# Computational variants of a 67-residue minibinder against a DUF2288 domain-containing protein

The target is a DUF2288 domain-containing protein from Pseudomonadota.

Target sequence: MTDTSPLSSADQQLLRAKLNTETARIHWQELQRYFAAGKLISVAAELDLIEVAYQLASDNAAQLQQWLAAGLVQRVQDDQASQWQADEQEFWAVVVRPWVVIQPMKKEAH

Starting binder sequence: QRRNNRLSREELRELLLEAMDEVLAEAEAEEQQEEEGGEDAGTTRATRILREYFKEEREAARARAAN

The predicted pose of the binder on its target:
């Protein structure tokens, strides 16, 4: 893997900050049509959503392949979609075109 | 005190929704590109990896449901 012309440290910080600012809470109901369009990417709880978005935006193919192989970044499965609909699940979400990257928020007992 | 040193939660949500609308518009453009058999200029390696992954996963999911 050859890195040529990487972002400076300051530019890397700016991109992460931008992605963090563009991340928001959203309910599954707002995501359903993006699931149907095949544009949702789910991020496992042990990963940092912003880091995944950053590496995706930076076109880090090697890191993406590792996450896909490990099952840490996945297509949303039909069973998951049904469960999230039933639970009215909330997510952190950020757009990295042409994808919507999501991570389920933990539900807390009241 | 002045407002707007930080985006509110609602403003962040609106920015997200606007970006998501662009994703749908691009999905429609991709459908047109597939009919013509061309790849989009500027497609990243990550996007090509994910498109193949989604294609393979959809086919695998259909095979599982058929069993």
């Amino acid at each position: 893997m050859t890195d040529t012309s990487p972002l400076s440290s300051a530019d890397q910080q700016l991109l992460r900050a931008k992605l963090n600012t563009e991340t928001a809470r959203i309910h599954w109901q707002e995501l359903q049509r993006y699931f149907a369009a095949g544009k949702l990417i789910s991020v496992a709880a042990e990963l940092d959503l912003i880091e995944v978005a950053y590496q995706l935006a930076s076109d880090n193919a090697a890191q993406l392949q590792q996450w896909l192989a490990a099952g840490l970044v996945q297509r949303v499965q039909d069973d998951q979609a049904s469960q999230w609909q039933a639970d009215e699940q909330e997510f952190w979400a950020v757009v990295v075109r042409p994808w919507v990257v999501i991570q389920p928020m933990k539900k807390e007992a009241h | 005190q002045r407002r707007n040193n930080r985006l509110s939660r609602e403003e962040l949500r609106e920015l997200l929704l606007e970006a998501m609308d662009e994703v749908l518009a691009e999905a429609e453009a991709e459908e047109q590109q597939e009919e013509e058999g061309g790849e989009d200029a500027g497609t990243t390696r990550a996007t090509r990896i994910l498109r193949e992954y989604f294609k393979e996963e959809r086919e695998a999911a259909r095979a599982r449901a058929a069993n």

Structures and verdicts on binding in this note were all computed; none was measured in an experiment.

## Helix 2 over the target's Leu64, Leu68 and Trp99

The first variant combined Arg3→Tyr + Ile49→Val. In the starting design, binder Arg3 sat in the N-terminal loop without a lasting target contact, while binder Ile49, on helix 2, lay against target Ala61, Leu64 and Gln65. The pair was predicted to improve binding, so both mutations entered the current lead. Tyr3 still found no steady partner, and the smaller Val49 kept only Gln65. Nearby, the side chain of binder Tyr53 gained a hydrogen bond to the backbone of target Leu68, and binder Arg58 now lay against target Arg75. The direct contacts do not explain the gain, and neither mutation can be credited alone.

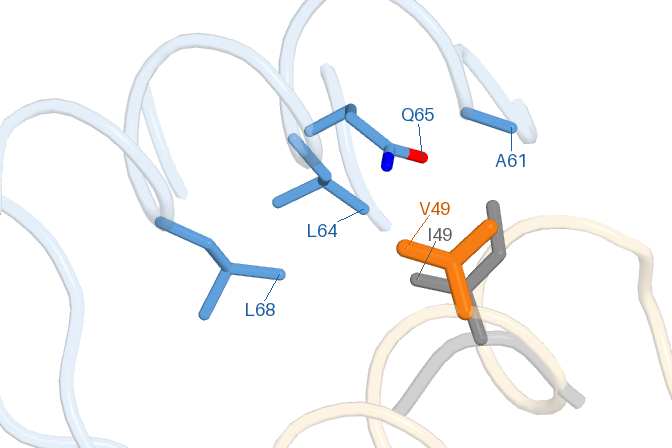
Close-up of Ile49→Val, with the old side chain in gray, the new one in orange and target residues Ala61, Leu64, Gln65 and Leu68 in blue. The close-ups each come from a single predicted structure, whose polar contacts are dashed; only those that persist from model to model count as bonds in the text.

Next came Leu50→Phe. Binder Leu50, one position along helix 2, nestled against target Ile41, Leu68 and Trp99. The variant came out behind the current lead in the prediction, and Leu50 stayed. Phe50 touched more of the target, adding Leu56, Leu64 and Val73, but contacts elsewhere fell away: binder Thr44 with target Asp59, Arg51 with Trp99, and Arg58 with Arg75. The larger aromatic ring probably fitted only at its neighbors' expense.

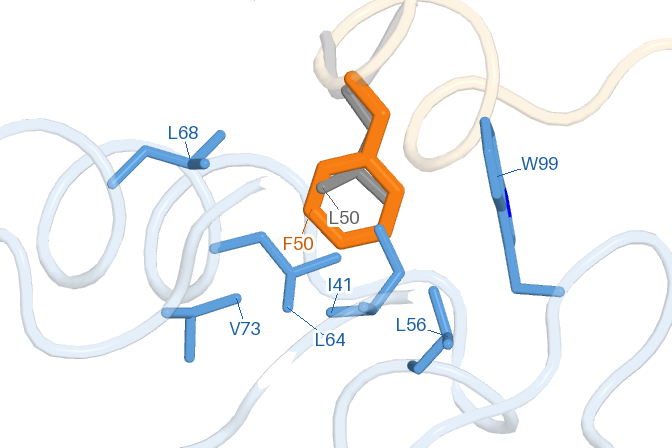
Close-up of Leu50→Phe beside target residues Ile41, Leu56, Leu64, Leu68, Val73 and Trp99.

Another variant joined Arg51→Pro + Arg58→Gln. Binder Arg51, in helix 2, rested on target Trp99 with the like charge of target Lys39 close by; binder Arg58, further along the same helix, lay against target Arg75. Together the mutations were predicted to be severely damaging, and the current lead was unchanged. The model no longer settled on a trustworthy placement for the binder, so no new contacts can be described. Proline commonly disrupts helices and may be the cause, but the two mutations were not separated.

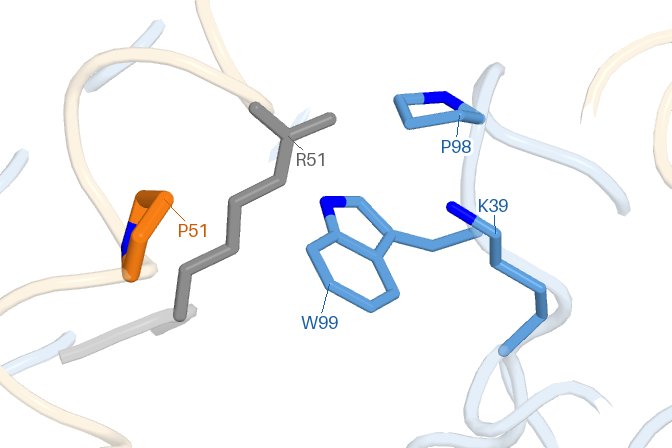
Close-up of Arg51→Pro, with target residues Lys39, Pro98 and Trp99.

## Charged and polar contacts around Arg97, Asp59 and Lys39

The variant Glu26→Ala + Tyr53→Arg touched both helices. Binder Glu26, on helix 1, formed a salt bridge with target Arg97. Binder Tyr53, on helix 2, lay on target Leu68 and hydrogen-bonded through its side chain to that residue's backbone. The pair was predicted to impair binding and was not adopted. Ala26 had no steady target contact, whereas Arg53 retained both of Tyr53's interactions with Leu68. Binder Arg58 also lost its contact with target Arg75. Loss of the Glu26 charge pair is a plausible contributor, though the variant cannot assign the blame.

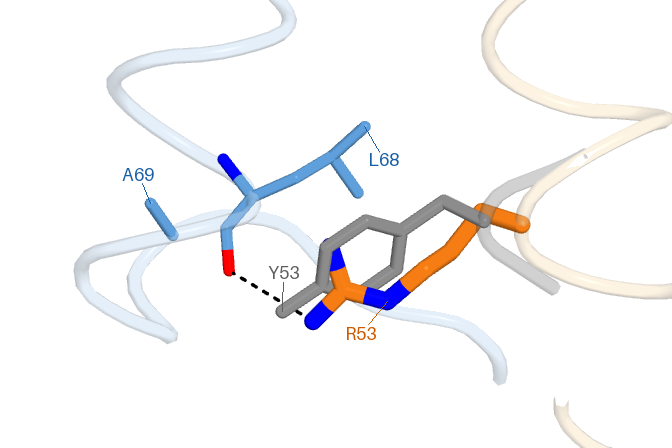
Close-up of Tyr53→Arg near target residues Leu68 and Ala69.

In Glu22→Leu + Arg45→Tyr, two charged binder residues were replaced. Glu22, on helix 1, paired with target Arg97; Arg45, at the start of helix 2, formed a salt bridge with target Asp59 and a hydrogen bond to it through its own backbone. The prediction put this variant level with the current lead, which was kept. Leu22 made no steady contact. Tyr45 preserved the backbone hydrogen bond to Asp59 and lay against target Ala61. That nonpolar contact may have offset some of the lost charge pairing.

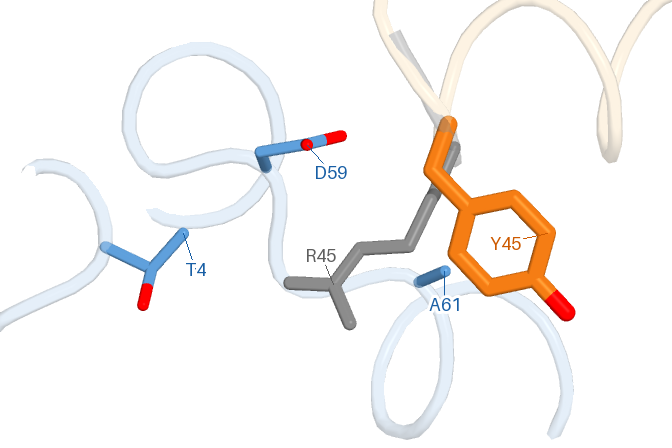
Close-up of Arg45→Tyr, with target residues Thr4, Asp59 and Ala61.

Position 51 was then varied alone, as Arg51→Lys. In the current lead, binder Arg51 still lay on target Trp99 near target Lys39. The substitution was predicted to be tolerated, with essentially no change, and Arg51 remained. Lys51 reproduced both features: the contact with Trp99 and the nearby like charge. The similar length and identical charge of the two side chains probably account for the match.

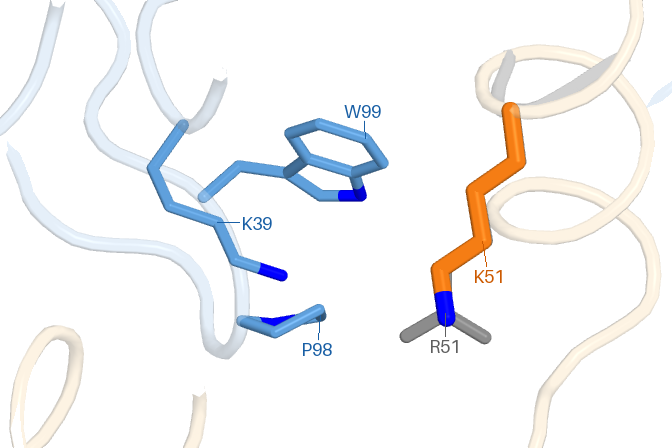
Close-up of Arg51→Lys beside target residues Lys39, Pro98 and Trp99.

## Helix 1 from Thr21 to Tyr34

The variant Leu12→Asp + Glu22→Pro placed both mutations on helix 1. Binder Leu12 grazed target Thr21, Thr23 and Ala24, and binder Glu22 again formed its salt bridge with target Arg97. Predicted binding was about the same, so the lead stood. Asp12 made only a faint contact with Ala24, while Pro22 lay against Arg97 without the charge pair. Binder Leu24 gained a contact with target Arg33. Proline is usually unfavorable inside a helix, and the contacts do not show why it cost so little here.

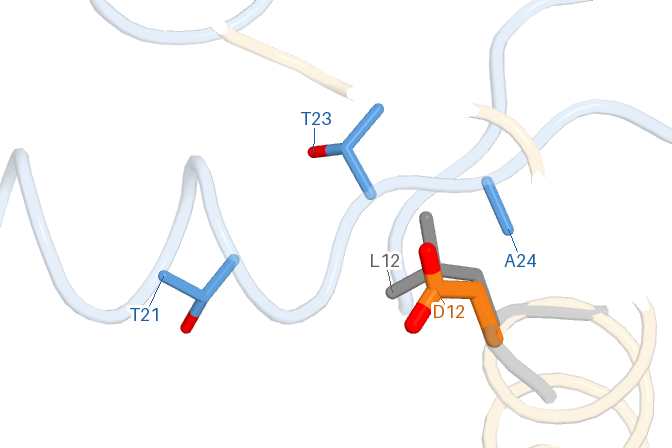
Close-up of Leu12→Asp, with target residues Thr21, Thr23 and Ala24.

Met20→Lys + Glu30→Asp followed. Binder Met20, in the middle of helix 1, was surrounded by target Ile26, Leu31, Tyr34, Val95 and Val100, and its backbone hydrogen-bonded to Tyr34. Binder Glu30, near the helix's far end, made only slight contact with target Lys39 and Pro98. This variant fell far behind the current lead in the prediction and was set aside. No reliable placement emerged, so its contacts cannot be read. A charged lysine among mostly nonpolar target residues is the likelier problem, although Glu30→Asp was present too.

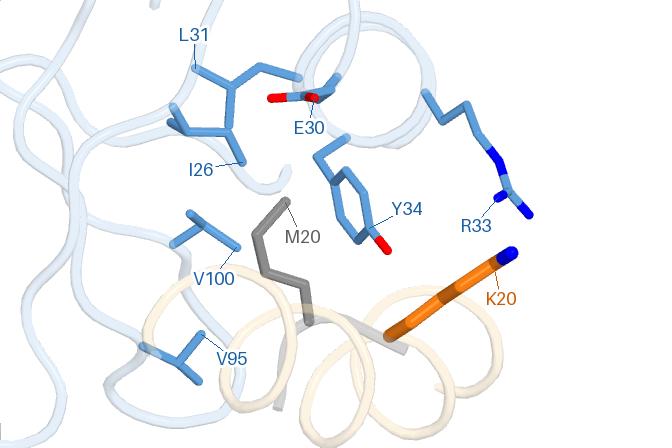
Close-up of Met20→Lys, with the variant laid onto the earlier design's pose, near target residues Ile26, Glu30, Leu31, Arg33, Tyr34, Val95 and Val100.

Leu12→Gln returned to position 12 by itself. The leucine there still had only glancing contact with target Thr21, Thr23 and Ala24. This mutation was predicted to be advantageous, and Gln12 joined the current lead alongside Tyr3 and Val49. Its side chain formed hydrogen bonds to the backbone of target Asn20 and Thr21 and lay against Thr21. Binder Leu7 also reached Thr21, and binder Leu24 touched target Arg33. A neutral polar side chain apparently suits this hydrogen-bonding edge better than a nonpolar one.

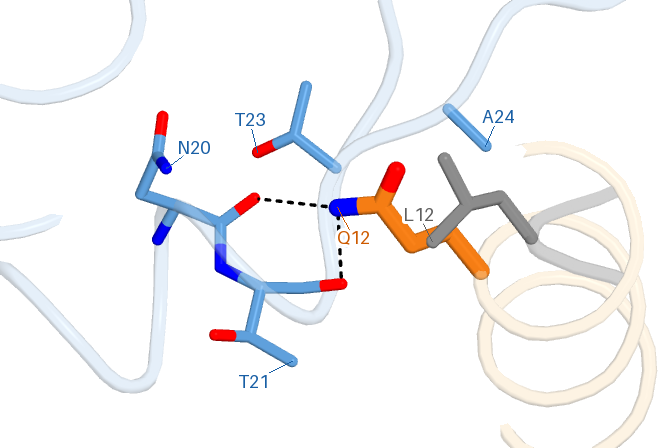
Close-up of Leu12→Gln, with target residues Asn20, Thr21, Thr23 and Ala24.

## The binder's N-terminal loop and the far end of helix 2

The next variant carried Tyr3→Phe + Glu57→Asp. Binder Tyr3 had no steady target contact. Binder Glu57, toward the end of helix 2, lay against target Arg75, formed a salt bridge with it and hydrogen-bonded to target Gln77. The change was predicted to be neutral, and the lead was retained. Phe3 was equally without a partner. Asp57 kept the salt bridge and the hydrogen bond but not the closer packing on Arg75. Retaining the negative charge probably mattered more than the shorter side chain.

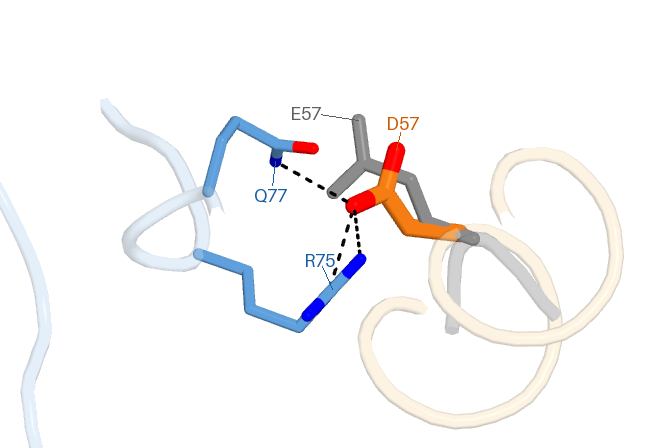
Close-up of Glu57→Asp beside target residues Arg75 and Gln77.

Asn5→Ser was a single mutation in the N-terminal loop, where binder Asn5 hydrogen-bonded to target Thr21. The prediction scarcely distinguished this variant from the current lead, and Asn5 was kept. Ser5 only brushed Thr21. Two contacts farther away also disappeared: the salt bridge between binder Glu30 and target Lys39, and the contact between binder Thr44 and target Asp59. The smaller serine probably reached the threonine less well, but the prediction attached little cost to that.

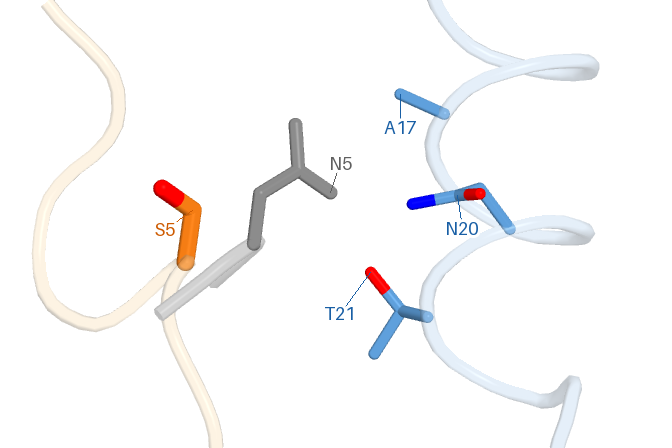
Close-up of Asn5→Ser, with target residues Ala17, Asn20 and Thr21.

## The start of helix 2 beside Asp59

Ala46→His changed a small residue near the start of helix 2. Binder Ala46 sat against target Asp59 and hydrogen-bonded to it through its backbone. The mutation was predicted to be strongly damaging and was rejected. Yet His46 kept the backbone hydrogen bond, added one from its side chain to Asp59, and formed another to the backbone of target Leu56. Meanwhile, binder Thr44 lost Asp59 and binder Arg51 lost target Trp99. New contacts alone therefore do not predict success; the much bulkier histidine may have strained a close-fitting site.

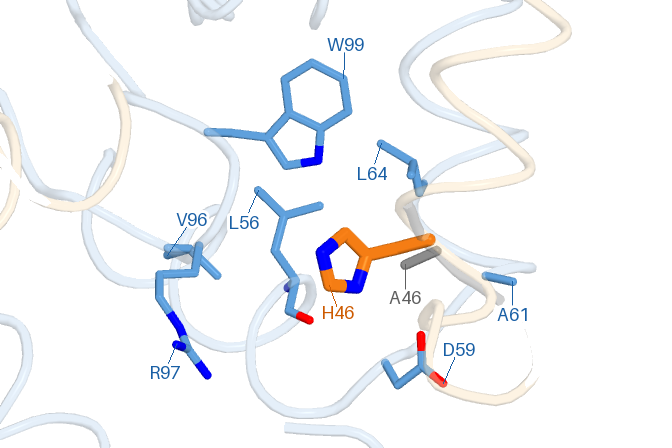
Close-up of Ala46→His, with target residues Leu56, Asp59, Ala61, Leu64, Val96, Arg97 and Trp99.

The same histidine was next paired with a second change, Ala46→His + Leu50→Met. Ala46 had the contacts just described, and binder Leu50 lay among target Ile41, Leu64, Leu68 and Trp99. Again the prediction placed the variant far behind, leaving the lead intact. Met50 kept all four of leucine's contacts. His46 touched Leu56 and Asp59 and hydrogen-bonded to Trp99, while binder Thr47 lost its own hydrogen bond to that tryptophan. Since His46 alone had been similarly damaging, it is enough to account for the result; the effect of Met50 remains unknown.

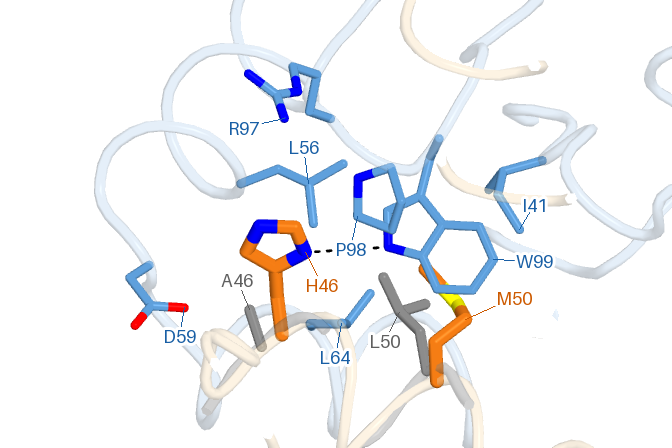
Close-up of Ala46→His + Leu50→Met, with target residues Ile41, Leu56, Asp59, Leu64, Arg97, Pro98 and Trp99.

## Helix 1 between the nonpolar strands and Arg33

Leu16→Ile altered the nonpolar face of helix 1, where binder Leu16 contacted target Ala24, Ile26, Ala93 and Val94. It was predicted to impair binding, so Leu16 was retained. Ile16 lost Val94 while keeping the other three contacts, and binder Met20 lost its contact with Ile26. Leucine and isoleucine are equally nonpolar and similar in size, so the difference in side-chain shape is the likely reason.

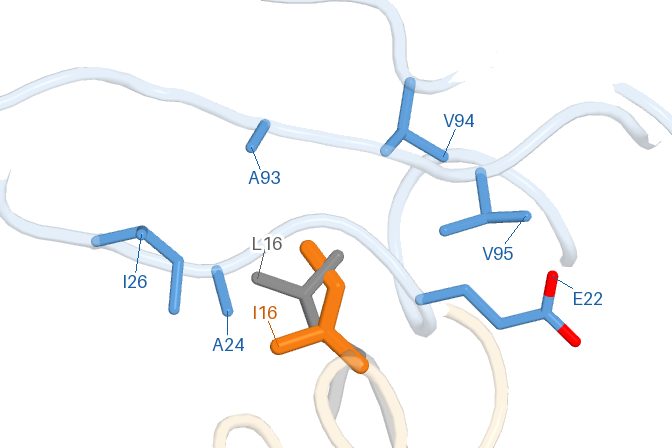
Close-up of Leu16→Ile, with target residues Glu22, Ala24, Ile26, Ala93, Val94 and Val95.

Glu28→Phe + Glu30→Arg changed two acidic residues toward the end of helix 1. Binder Glu28 barely met target Arg33, and binder Glu30 formed a salt bridge with target Lys39. The pair was predicted to be tolerated, without a meaningful shift, and was not carried forward. Neither Phe28 nor Arg30 made a steady target contact. The lost charge pair apparently contributed little on balance, although opposing effects of the two mutations could be hidden.

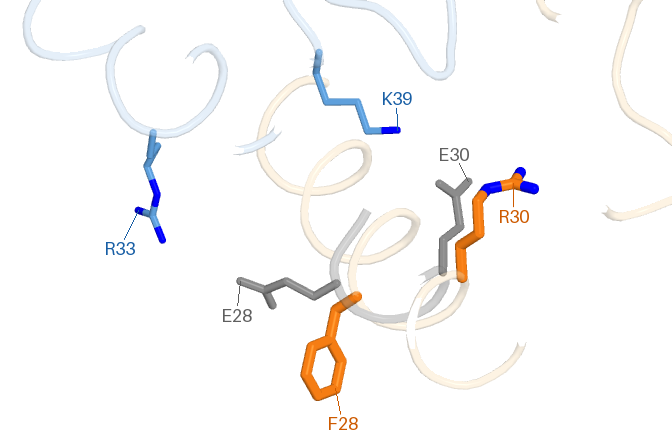
Close-up of Glu28→Phe + Glu30→Arg near target residues Arg33 and Lys39.

Leu24→Met tested another nonpolar side chain on helix 1, at a position where binder Leu24 lay against target Arg33 and Tyr34. Predicted binding was practically unchanged, and Leu24 stayed. Met24 held on to both partners and also reached target Ala37. Two flexible nonpolar side chains of similar size seem interchangeable here, with the extra contact bringing no evident benefit.

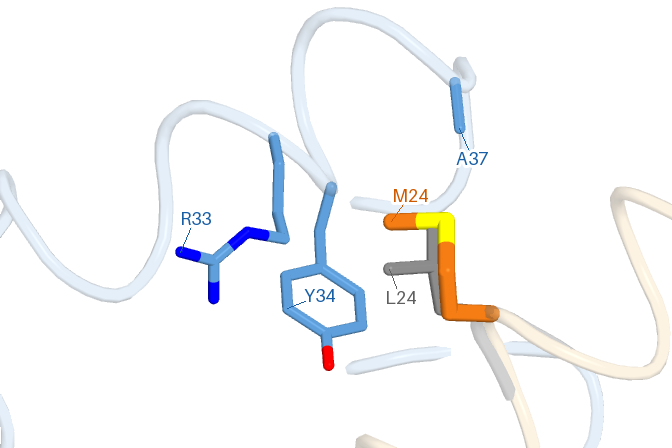
Close-up of Leu24→Met, with target residues Arg33, Tyr34 and Ala37.

Leu24→Tyr + Leu50→Val joined changes on the two helices. Binder Leu24 again touched Arg33 and Tyr34, and binder Leu50 contacted Ile41, Leu64, Leu68 and Trp99 of the target. This variant came out ahead in the prediction, and both mutations entered the lead. Tyr24 kept the same two partners; Val50 gave up Leu68 but kept the other three. Binder Tyr53 gained target Ala69, and binder Val23 lost target Val100. Aromatic character at position 24 may have helped, but the contacts neither settle this nor divide the gain between the mutations.

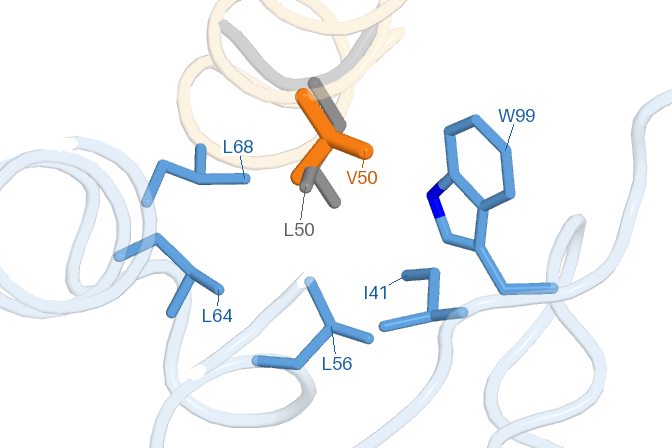
Close-up of Leu50→Val, with target residues Ile41, Leu56, Leu64, Leu68 and Trp99.

## The best design

The best design overall was this last lead, carrying Arg3→Tyr, Leu12→Gln, Leu24→Tyr, Ile49→Val and Leu50→Val. It was predicted to bind far better than the starting design, with a confidently modelled interface.

Best binder sequence: QRYNNRLSREEQRELLLEAMDEVYAEAEAEEQQEEEGGEDAGTTRATRVVREYFKEEREAARARAAN

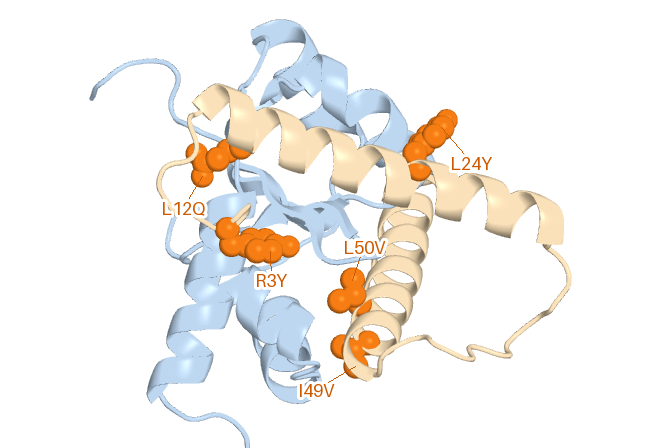
The whole final complex, with the target in pale blue, the binder in pale orange and the side chains that differ from the start as orange spheres.

## What this target wants from a binder

The predictions favor a nonpolar core on helix 1. Binder Leu16 and Met20 meet the target's Ala24, Ile26, Ala93, Val94, Val95 and Val100, with Tyr34 alongside. Leucine is preferred to isoleucine at 16. Position 20 should probably stay nonpolar, though its lysine was tried only with a second mutation.

At the edge of this core, position 12 favors glutamine, which can hydrogen-bond to the target backbone around Thr21. Position 24 accepts leucine or methionine beside Arg33 and Tyr34; tyrosine is promising, but its gain was shared with Val50.

On helix 2, position 50 needs a nonpolar side chain that fits between Ile41, Leu64 and Trp99. Phenylalanine was predicted to be worse, while valine belonged to an improved pair. Position 49 may likewise suit valine, with the same doubt about shared credit. Position 46 should remain small beside Asp59: histidine was strongly unfavorable both times, despite its added hydrogen bonds. Position 51 accepts either arginine or lysine against Trp99. Proline there is best avoided, although its failure was not isolated and proline at position 22 was tolerated in a pair.

Charge pairs at the rim look more forgiving. Changes at 22, 30 and 45 were tolerated within pairs, and aspartate could replace glutamate at 57. Keeping Glu26 opposite Arg97 and Tyr53 against Leu68 is the cautious choice, because replacing both was predicted to impair binding. Above all, the predictions favor fit over the number of contacts: a larger side chain that reaches more of the target can still leave the interface worse.